# Antibody Fv variants against hydrogenase maturation factor HypA

The surface that this antibody Fv covers on hydrogenase maturation factor HypA is made of loops, where prolines, leucines and aromatic side chains lie alongside a few charged residues. All structures and binding outcomes described here are computed predictions, not measurements.

HypA sequence: MHELSIATAIVEQADEWARADGADRVSAVTVRVGELSGVVPDALDFAFEVARDGTALAGARLVVEQVTAHAWCGPCAEEFAVGMPPFFWCPRCDRPSTDLRSGRELEITAVE

Starting Fv: VH: QVQLQESGPGLVKPSQTLSLTCSFSGFLLENYWEAVGWIRQPSGKGLEWLAYIWPIGSTAYNPSLKSRLTISKDTSKNQVSLKITSVTAADTAVYFCARASLLHLDYWGQGTLVTVSS VL: DIQMTQSTSSLSASVGDRVTITCRASQRIGKKLAWYQQKPGKAVKLLIYYASTLQSGVPSRFSGSGSGTDYTLTISSLQQEDFATYFCQQLKTPPITFGQGTKLEIK

Backbone model:
Amino acid sequence: MHELSIATAIVEQADEWARADGADRVSAVTVRVGELSGVVPDALDFAFEVARDGTALAGARLVVEQVTAHAWCGPCAEEFAVGMPPFFWCPRCDRPSTDLRSGRELEITAVE
Amino acid sequence: QVQLQESGPGLVKPSQTLSLTCSFSGFLLENYWEAVGWIRQPSGKGLEWLAYIWPIGSTAYNPSLKSRLTISKDTSKNQVSLKITSVTAADTAVYFCARASLLHLDYWGQGTLVTVSS
Amino acid sequence: DIQMTQSTSSLSASVGDRVTITCRASQRIGKKLAWYQQKPGKAVKLLIYYASTLQSGVPSRFSGSGSGTDYTLTISSLQQEDFATYFCQQLKTPPITFGQGTKLEIK
């Protein structure tokens, strides 16, 4: 995964959103980045600085919200943390689960 | 259909680095609960797990060999590689690569023999 | 490290026999155990995972059972193609470890 390509997509989407709202400038973009997304937050921050130049997002800051990876344990009716390296076994009942409920996010959640 | 195939040098001299490649097809190493691993078997002996690598690049190593092992992947080529440095005769074995799903090894390659000899 | 012990290294049986192979863990493993079949010149084949779940494509004469530290693989009616070496593997904690193997031979 290439953080510059992701940052460029974020800028393009945020710019389109701002224009639809009639705004000429964006001061901040908030993105959710899952633990399992393969995206390194510091690299994304750097790529965003490069991608925002010459756009309505010039001067905008990127707010990265990290999301930990969790899977659902059906028998226990609760989530458990998967961790890194990923371990898909419920710590309470020792049953396996591949039902990921969080950790894959790569999405804009706010544009200001 | 899932297939894995090992390739390696056959013969390696002591103190050199052993390099192995696992080429696979029928899956893309994308699921977070799947990994590719390496297992070895000295002649007439049991199986010894060496390493796993997951799609996001995280790894796990057998601690008895950890300082000598490096596992890596090339997702564009559907390949996983293993290097073992400073080999000795004790590293003579058949080397298997396999896909792990929830850590159990559901598909194996046929293995490749590596002999460490002067 | 969790050590896996298969106390029988070799077992003789005839076609049609019911065969049981045992595996003991050095500590409780919560059914995080798999069974494998190995034949010379062929890829190793997964038979059973999570102690008792049959892998897709594996004949129903194979079954697994056990809990805690003691696990078994059972072949209910031995076939000619079942003569092979069988390994257990624990999945509870790294390093991932295997039993020594039990070779099943023609009587």

Binder residues are labelled VH (heavy chain) or VL (light chain), and all other residues belong to HypA. Numbering runs sequentially along each chain and follows no antibody scheme. Each design is built on and compared with the parent sequence, meaning the best one so far.

Design 1. There is reason to expect that swapping VH serine 58 to arginine weakens binding to HypA. The serine, in CDR-H2, rests against Pro85, whereas the arginine variant cannot be placed on the target with confidence. A long, charged side chain may not fit beside the proline, though there are no reliable contacts to confirm this. The swap is dropped.

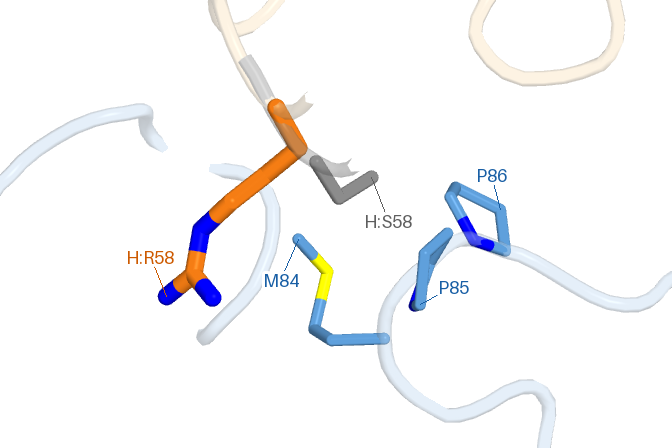
VH serine 58 to arginine near HypA Met84, Pro85 and Pro86, with the old side chain in gray, the new one in orange and target residues in blue. Here and below, any dashes link polar atoms that lie close in one sampled model; a bond that most other predictions lack is treated as absent in the text.

Design 2. Changing VH tyrosine 32 to aspartate gives a design predicted to outperform the parent sequence. This CDR-H1 tyrosine lies against Leu36, Phe88, Leu100 and Arg104. Aspartate gives up Leu100, still touches Leu36 and Phe88, and forms a salt bridge with Arg104. Pairing with the arginine's positive charge appears to be worth more than the ring's wider coverage. The swap is carried forward.

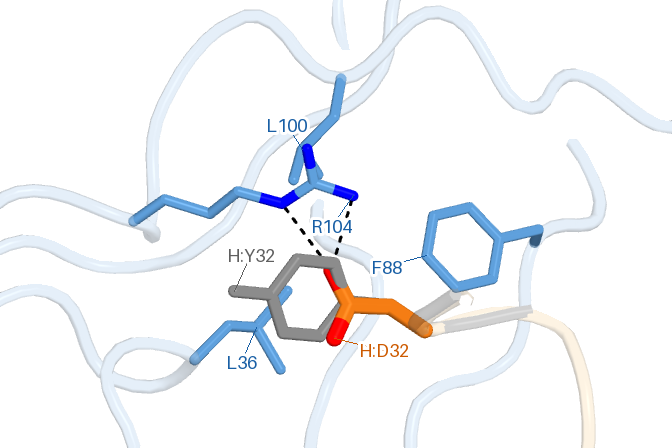
VH tyrosine 32 to aspartate, with HypA Leu36, Phe88, Leu100 and Arg104.

Design 3. With VL proline 94 changed to tyrosine, modelled binding is stronger than for the parent sequence. The proline, in CDR-L3, contacts Phe87, while the tyrosine only grazes Pro85, and VH Ser58 loses its own hold on Pro85. Aromatic rings often sit well against prolines, but these sparse contacts do not explain the gain. The tyrosine joins the parent sequence.

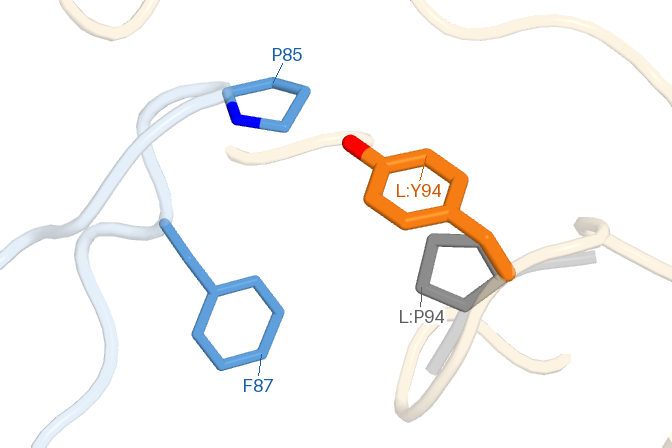
VL proline 94 to tyrosine, with HypA Pro85 and Phe87.

Design 4. The swap of VL tyrosine 50 to leucine is predicted to give a looser binder than the parent sequence. From CDR-L2, the tyrosine meets Trp89, Asp94 and Arg95 and hydrogen-bonds to the Asp94 backbone. Leucine touches Trp89 and Pro96 and cannot make that bond. Although VL Lys32 adds contact with Asp94, a wholly nonpolar side chain seems a poor match for this charged stretch of loop. Tyrosine stays.

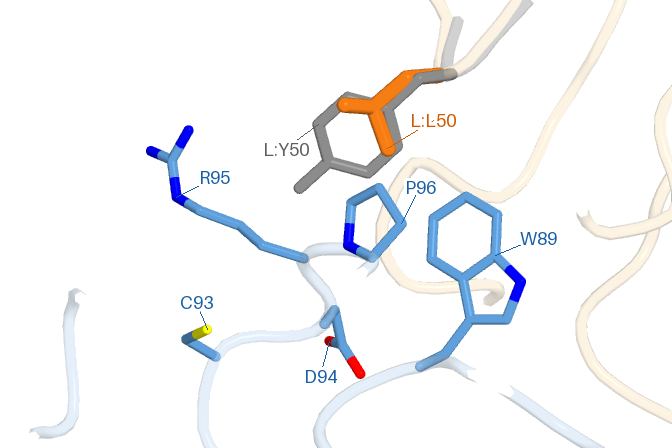
VL tyrosine 50 to leucine, with HypA Trp89, Cys93, Asp94, Arg95 and Pro96.

Design 5. The model suggests that VH leucine 102 to phenylalanine, together with VH leucine 103 to serine, leaves affinity far lower than before. In the parent's CDR-H3, VH Leu102 nestles among Phe88, Trp89 and Pro96, and VH Leu103 covers Phe87. The variant has no dependable bound arrangement. Added bulk at one position and lost hydrophobic surface at the other could both contribute, but this design cannot separate them. Neither swap is kept.

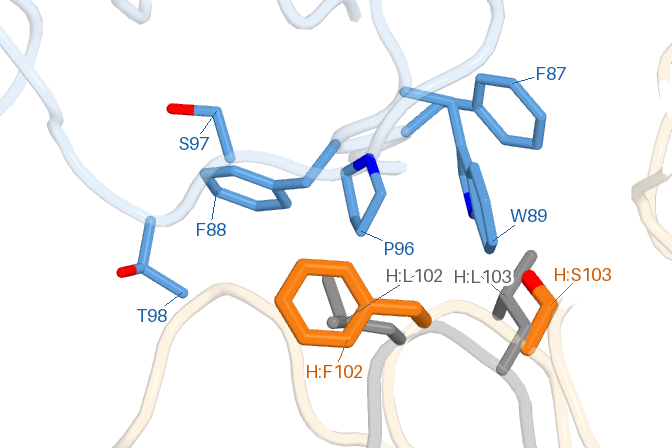
VH leucine 102 to phenylalanine and VH leucine 103 to serine, with HypA Phe87, Phe88, Trp89 and Pro96 to Thr98.

Design 6. For VL lysine 32 to isoleucine, predicted affinity shows no real departure from the parent sequence. The CDR-L1 lysine lies along Phe87 and Trp89 and forms a salt bridge with Asp94. Isoleucine touches Trp89 and Asp94, and VL Lys92 takes over the bridge, which may cushion the change. Elsewhere, VH Ala60 and VL Tyr94 gain contact with Pro85, while VL Leu91 leaves Trp89. The parent sequence keeps its lysine.

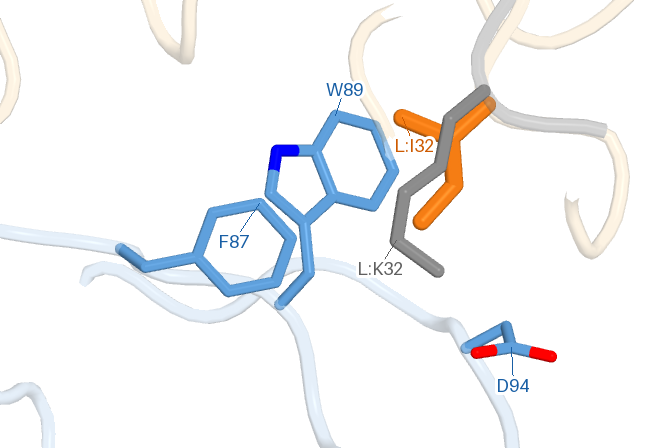
VL lysine 32 to isoleucine, with HypA Phe87, Trp89 and Asp94.

Design 7. Swapping VH leucine 103 to isoleucine is expected to make binding weaker. Both side chains sit against Phe87, and the only other difference is an added contact between VL Lys32 and Asp94, so the contacts leave the loss unexplained. Isoleucine branches closer to the backbone and may suit the loop's shape less well. Leucine is retained.

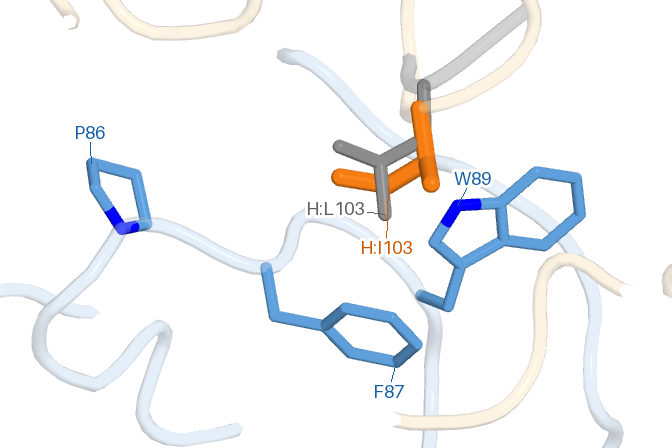
VH leucine 103 to isoleucine, with HypA Pro86, Phe87 and Trp89.

Design 8. VH isoleucine 56 to serine and VH serine 58 to alanine together outperform the parent sequence in the prediction. VH Ser56 keeps the isoleucine's contact with Leu36 but not with Met84. VH Ala58 settles onto Pro86, where the serine only skims Met84, Pro85 and Pro86. VH Ala60 and VL Tyr94 also close on Pro85, and VL Lys32 on Asp94. A less bulky CDR-H2 may let the Fv seat better around the prolines, though neither swap can be credited alone. Both are carried forward.

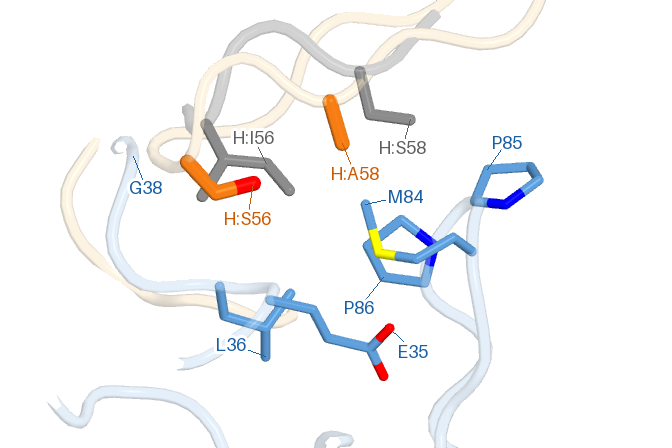
VH isoleucine 56 to serine and VH serine 58 to alanine, with HypA Glu35, Leu36, Gly38 and Met84 to Pro86.

Design 9. With VH leucine 102 to phenylalanine as the only swap, computed binding is weaker than for the parent sequence. The ring keeps the leucine's contacts with Phe88, Trp89, Pro96 and Thr98 and adds Ser97, while its backbone hydrogen-bonds to Trp89. VH Ala58 also reaches Met84. However, VH Asp32 loses Leu36 and VH His104 loses Trp89, suggesting that the larger residue fits at its neighbours' expense. The swap is dropped.

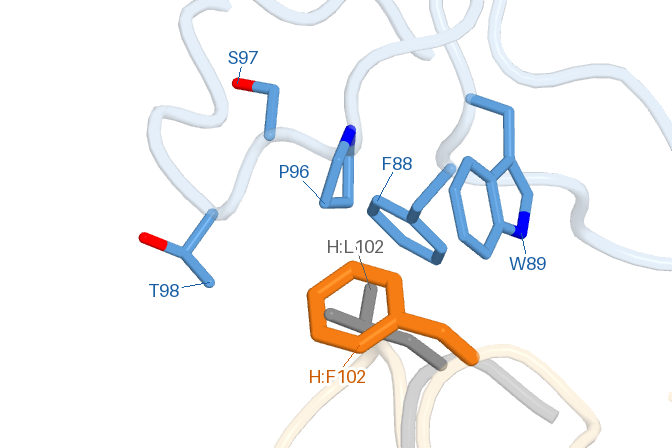
VH leucine 102 to phenylalanine, with HypA Phe88, Trp89, Pro96, Ser97 and Thr98.

Design 10. VH glutamate 30 to threonine yields a binder predicted to be on par with the parent sequence. The glutamate, in CDR-H1, only brushes Arg104, and threonine makes no lasting contact with HypA. VH Asp32 slips off Phe88 without evident cost. The position seems too peripheral for this change to matter, and glutamate stays.

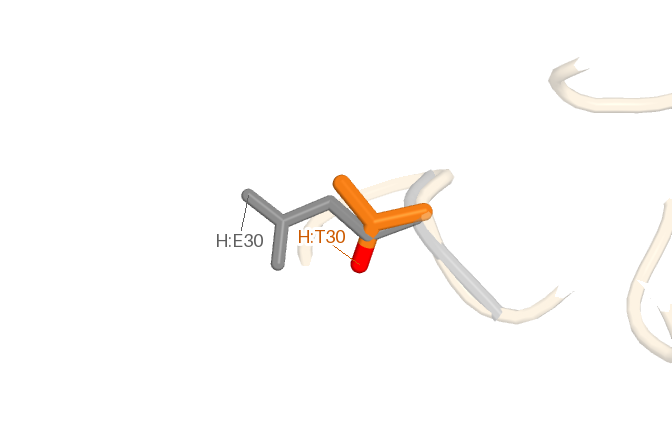
VH glutamate 30 to threonine, with no HypA residue close enough to be drawn.

Design 11. According to the model, VL tyrosine 94 to valine leaves affinity lower than before. In the current parent sequence, the tyrosine lies against Pro85 and hydrogen-bonds to the Pro86 backbone. Valine contacts Phe87 instead, as the original proline does. VH Ala58 and VH Ala60 lose the two prolines and VH Leu102 loses Trp89, although VL Tyr50 gains Pro96. A short side chain probably cannot reach Pro85 to steady this region. Tyrosine is retained.

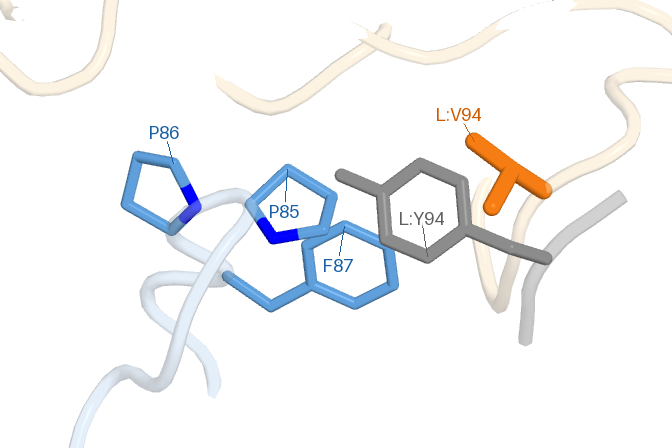
VL tyrosine 94 to valine, with HypA Pro85, Pro86 and Phe87.

Design 12. For VL lysine 92 to isoleucine, predicted affinity declines from that of the parent sequence. Either residue at this CDR-L3 position makes only glancing contact with Phe87. The differences appear in CDR-H3, where VH Leu102 loses Thr98 and VH His104 loses Trp89. The effect may therefore be indirect, since the local contacts do not account for it. Lysine stays.

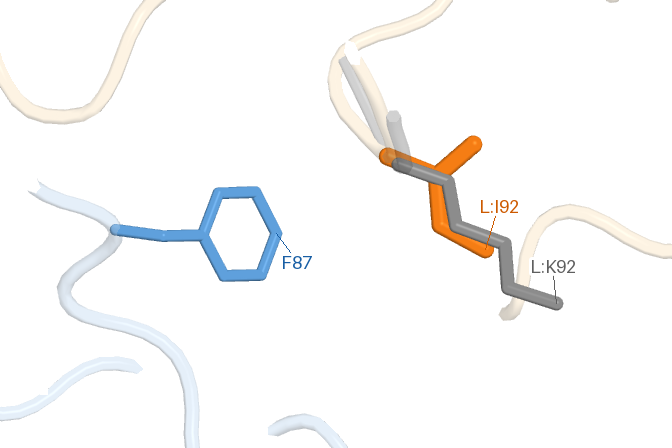
VL lysine 92 to isoleucine, with HypA Phe87.

Design 13. There is reason to expect that VH serine 56 to aspartate, combined with VL tyrosine 94 to serine, makes binding much weaker. In the parent sequence, VH Ser56 touches Leu36 and VL Tyr94 engages Pro85 and Pro86. No trustworthy complex emerges for the variant. Removing the ring and placing a charge beside a leucine are both plausible costs, but their shares are unknown. Both swaps are dropped.

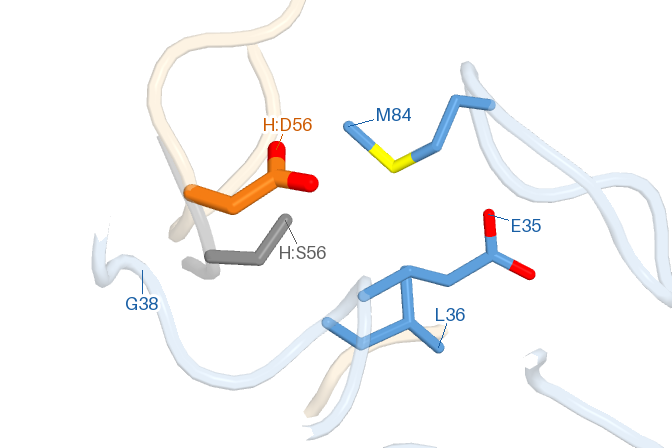
VH serine 56 to aspartate, with HypA Glu35, Leu36, Gly38 and Met84.

Design 14. Returning VH aspartate 32 to tyrosine gives a design predicted to underperform the parent sequence. The tyrosine spreads over Phe88, Thr98, Leu100 and Arg104 and hydrogen-bonds to the backbones of Thr98 and Leu100, while VH Ala58 gains Met84. Lost are the aspartate's salt bridge with Arg104, its contact with Leu36, and the contact of VH His104 with Trp89. As in design 2, the charge pair seems to count for more than broad coverage. Aspartate stays.

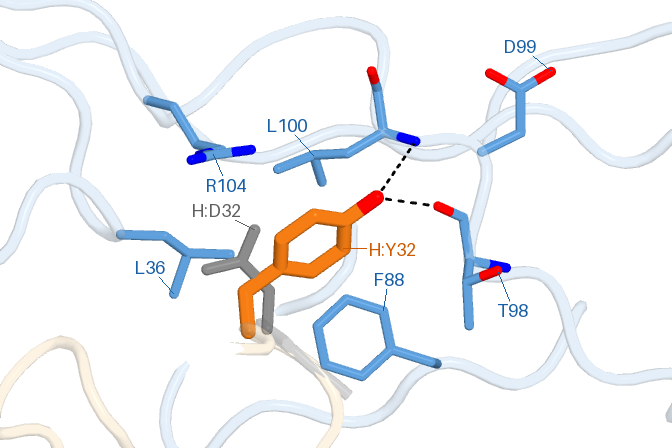
VH aspartate 32 to tyrosine, with HypA Leu36, Phe88, Thr98 to Leu100 and Arg104.

Design 15. With VL tyrosine 50 changed to glutamate, modelled binding is about the same as for the parent sequence. Glutamate keeps Trp89, trades Arg95 for Pro96 and lacks the hydrogen bond to Asp94. VH Asp32 also loses Phe88, and VH His104 loses Trp89. Leucine touches the same two residues in design 4 yet fares worse, so the missing bond alone cannot explain both results. Attraction to nearby Arg95 may compensate here, although no salt bridge appears. The swap is not adopted.

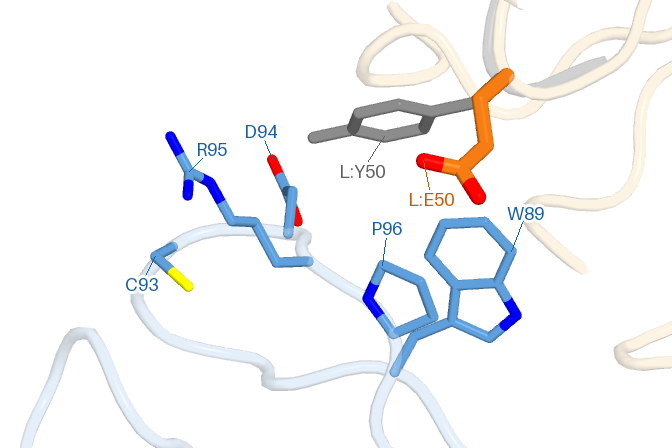
VL tyrosine 50 to glutamate, with HypA Trp89, Cys93, Asp94, Arg95 and Pro96.

Design 16. VL tyrosine 94 to phenylalanine is expected to leave the binder about as tight as the parent sequence. The ring still rests on Pro85, though the hydrogen bond to Pro86 disappears, as does the contact of VH Ala58 with that residue. Set beside the valine result, this suggests that the ring matters more than its hydroxyl. The parent sequence is unchanged.

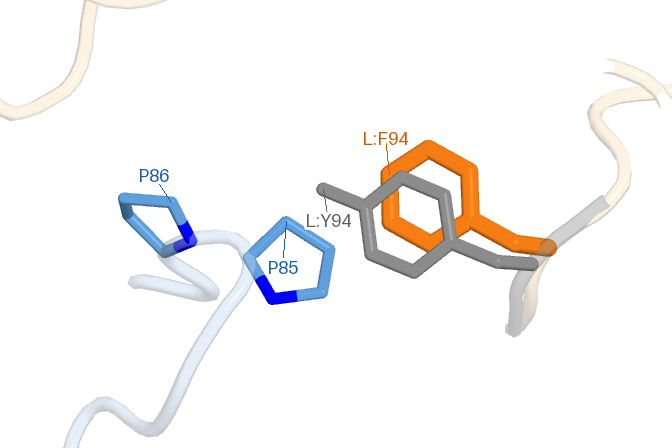
VL tyrosine 94 to phenylalanine, with HypA Pro85 and Pro86.

Design 17. The model suggests that VH serine 56 to asparagine plus VH leucine 102 to phenylalanine leaves affinity far lower than before. Both positions keep their contacts and add a hydrogen bond, one from the asparagine to the Glu35 backbone and one from the phenylalanine's backbone to Trp89. Meanwhile, VH Ala58 leaves Pro86 and VL Lys32 no longer packs against Asp94. The phenylalanine alone is unfavorable in design 9, and the steeper fall here hints that asparagine compounds a crowding problem. Neither swap is kept.

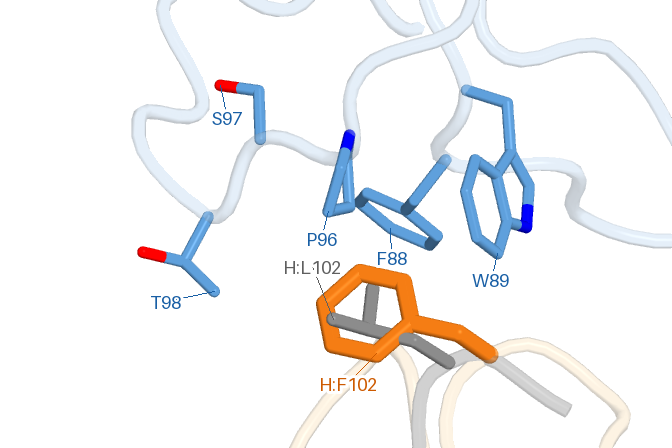
VH leucine 102 to phenylalanine, with HypA Phe88, Trp89 and Pro96 to Thr98.

Design 18. For VL lysine 32 to arginine, computed affinity falls below that of the parent sequence. Arginine preserves the contacts with Phe87, Trp89 and Asp94, including the salt bridge, and adds a hydrogen bond to the Cys90 backbone. However, VH His104 and VL Leu91 both lose Trp89, and VL Tyr50 loses its bond to Asp94. The broader charged tip may disturb the packing around the tryptophan. Lysine is retained.

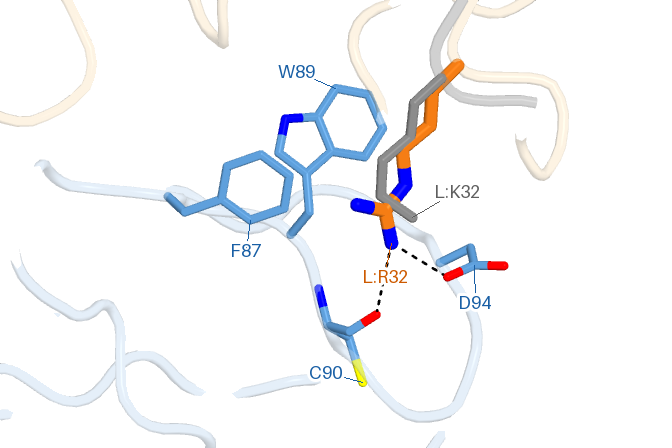
VL lysine 32 to arginine, with HypA Phe87, Trp89, Cys90 and Asp94.

The best sequence overall is design 8, which carries VH Asp32, VH Ser56, VH Ala58 and VL Tyr94. It is predicted to bind far better than the starting Fv, and its interface is modelled with confidence.

Final Fv: VH: QVQLQESGPGLVKPSQTLSLTCSFSGFLLENDWEAVGWIRQPSGKGLEWLAYIWPSGATAYNPSLKSRLTISKDTSKNQVSLKITSVTAADTAVYFCARASLLHLDYWGQGTLVTVSS VL: DIQMTQSTSSLSASVGDRVTITCRASQRIGKKLAWYQQKPGKAVKLLIYYASTLQSGVPSRFSGSGSGTDYTLTISSLQQEDFATYFCQQLKTYPITFGQGTKLEIK

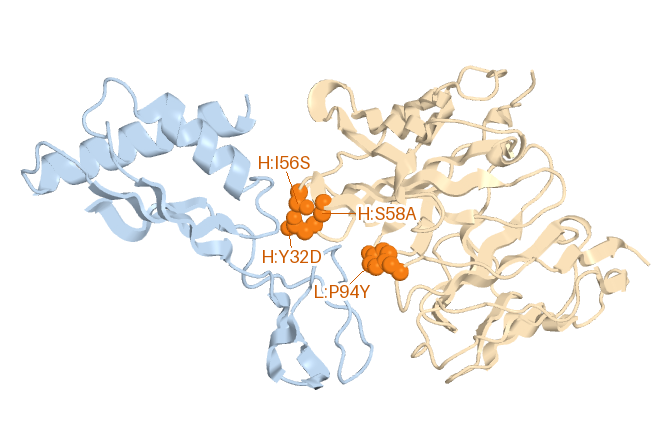
The whole final complex, with HypA in pale blue, the Fv in pale orange and the side chains that differ from the start as orange spheres.

At the centre of this site, the predictions favor hydrophobic side chains of a particular shape. VH Leu102 sits among Phe88, Trp89, Pro96 and Thr98, VH Leu103 covers Phe87, and VH His104 and VL Leu91 flank Trp89. Leucine is preferred to phenylalanine at VH 102 and to isoleucine at VH 103. VH Trp33 and VH Trp54 also contact the target, but neither is varied.

Around Pro85 and Pro86, the predictions favor an aromatic ring at VL 94 and small CDR-H2 residues, with VH Ser56 and VH Ala58 supported as a pair. At the charged edges, they favor aspartate at VH 32 opposite Arg104, and tyrosine or glutamate over leucine at VL 50. Lysine suits VL 92 and VL 32, although the latter tolerates isoleucine.

The predictions argue against arginine at VH 58 or VL 32, short side chains at VL 94, and extra bulk beside Trp89. Several larger residues gain hydrogen bonds of their own while their neighbours lose contacts and predicted binding falls, so a swap is best judged across the whole interface.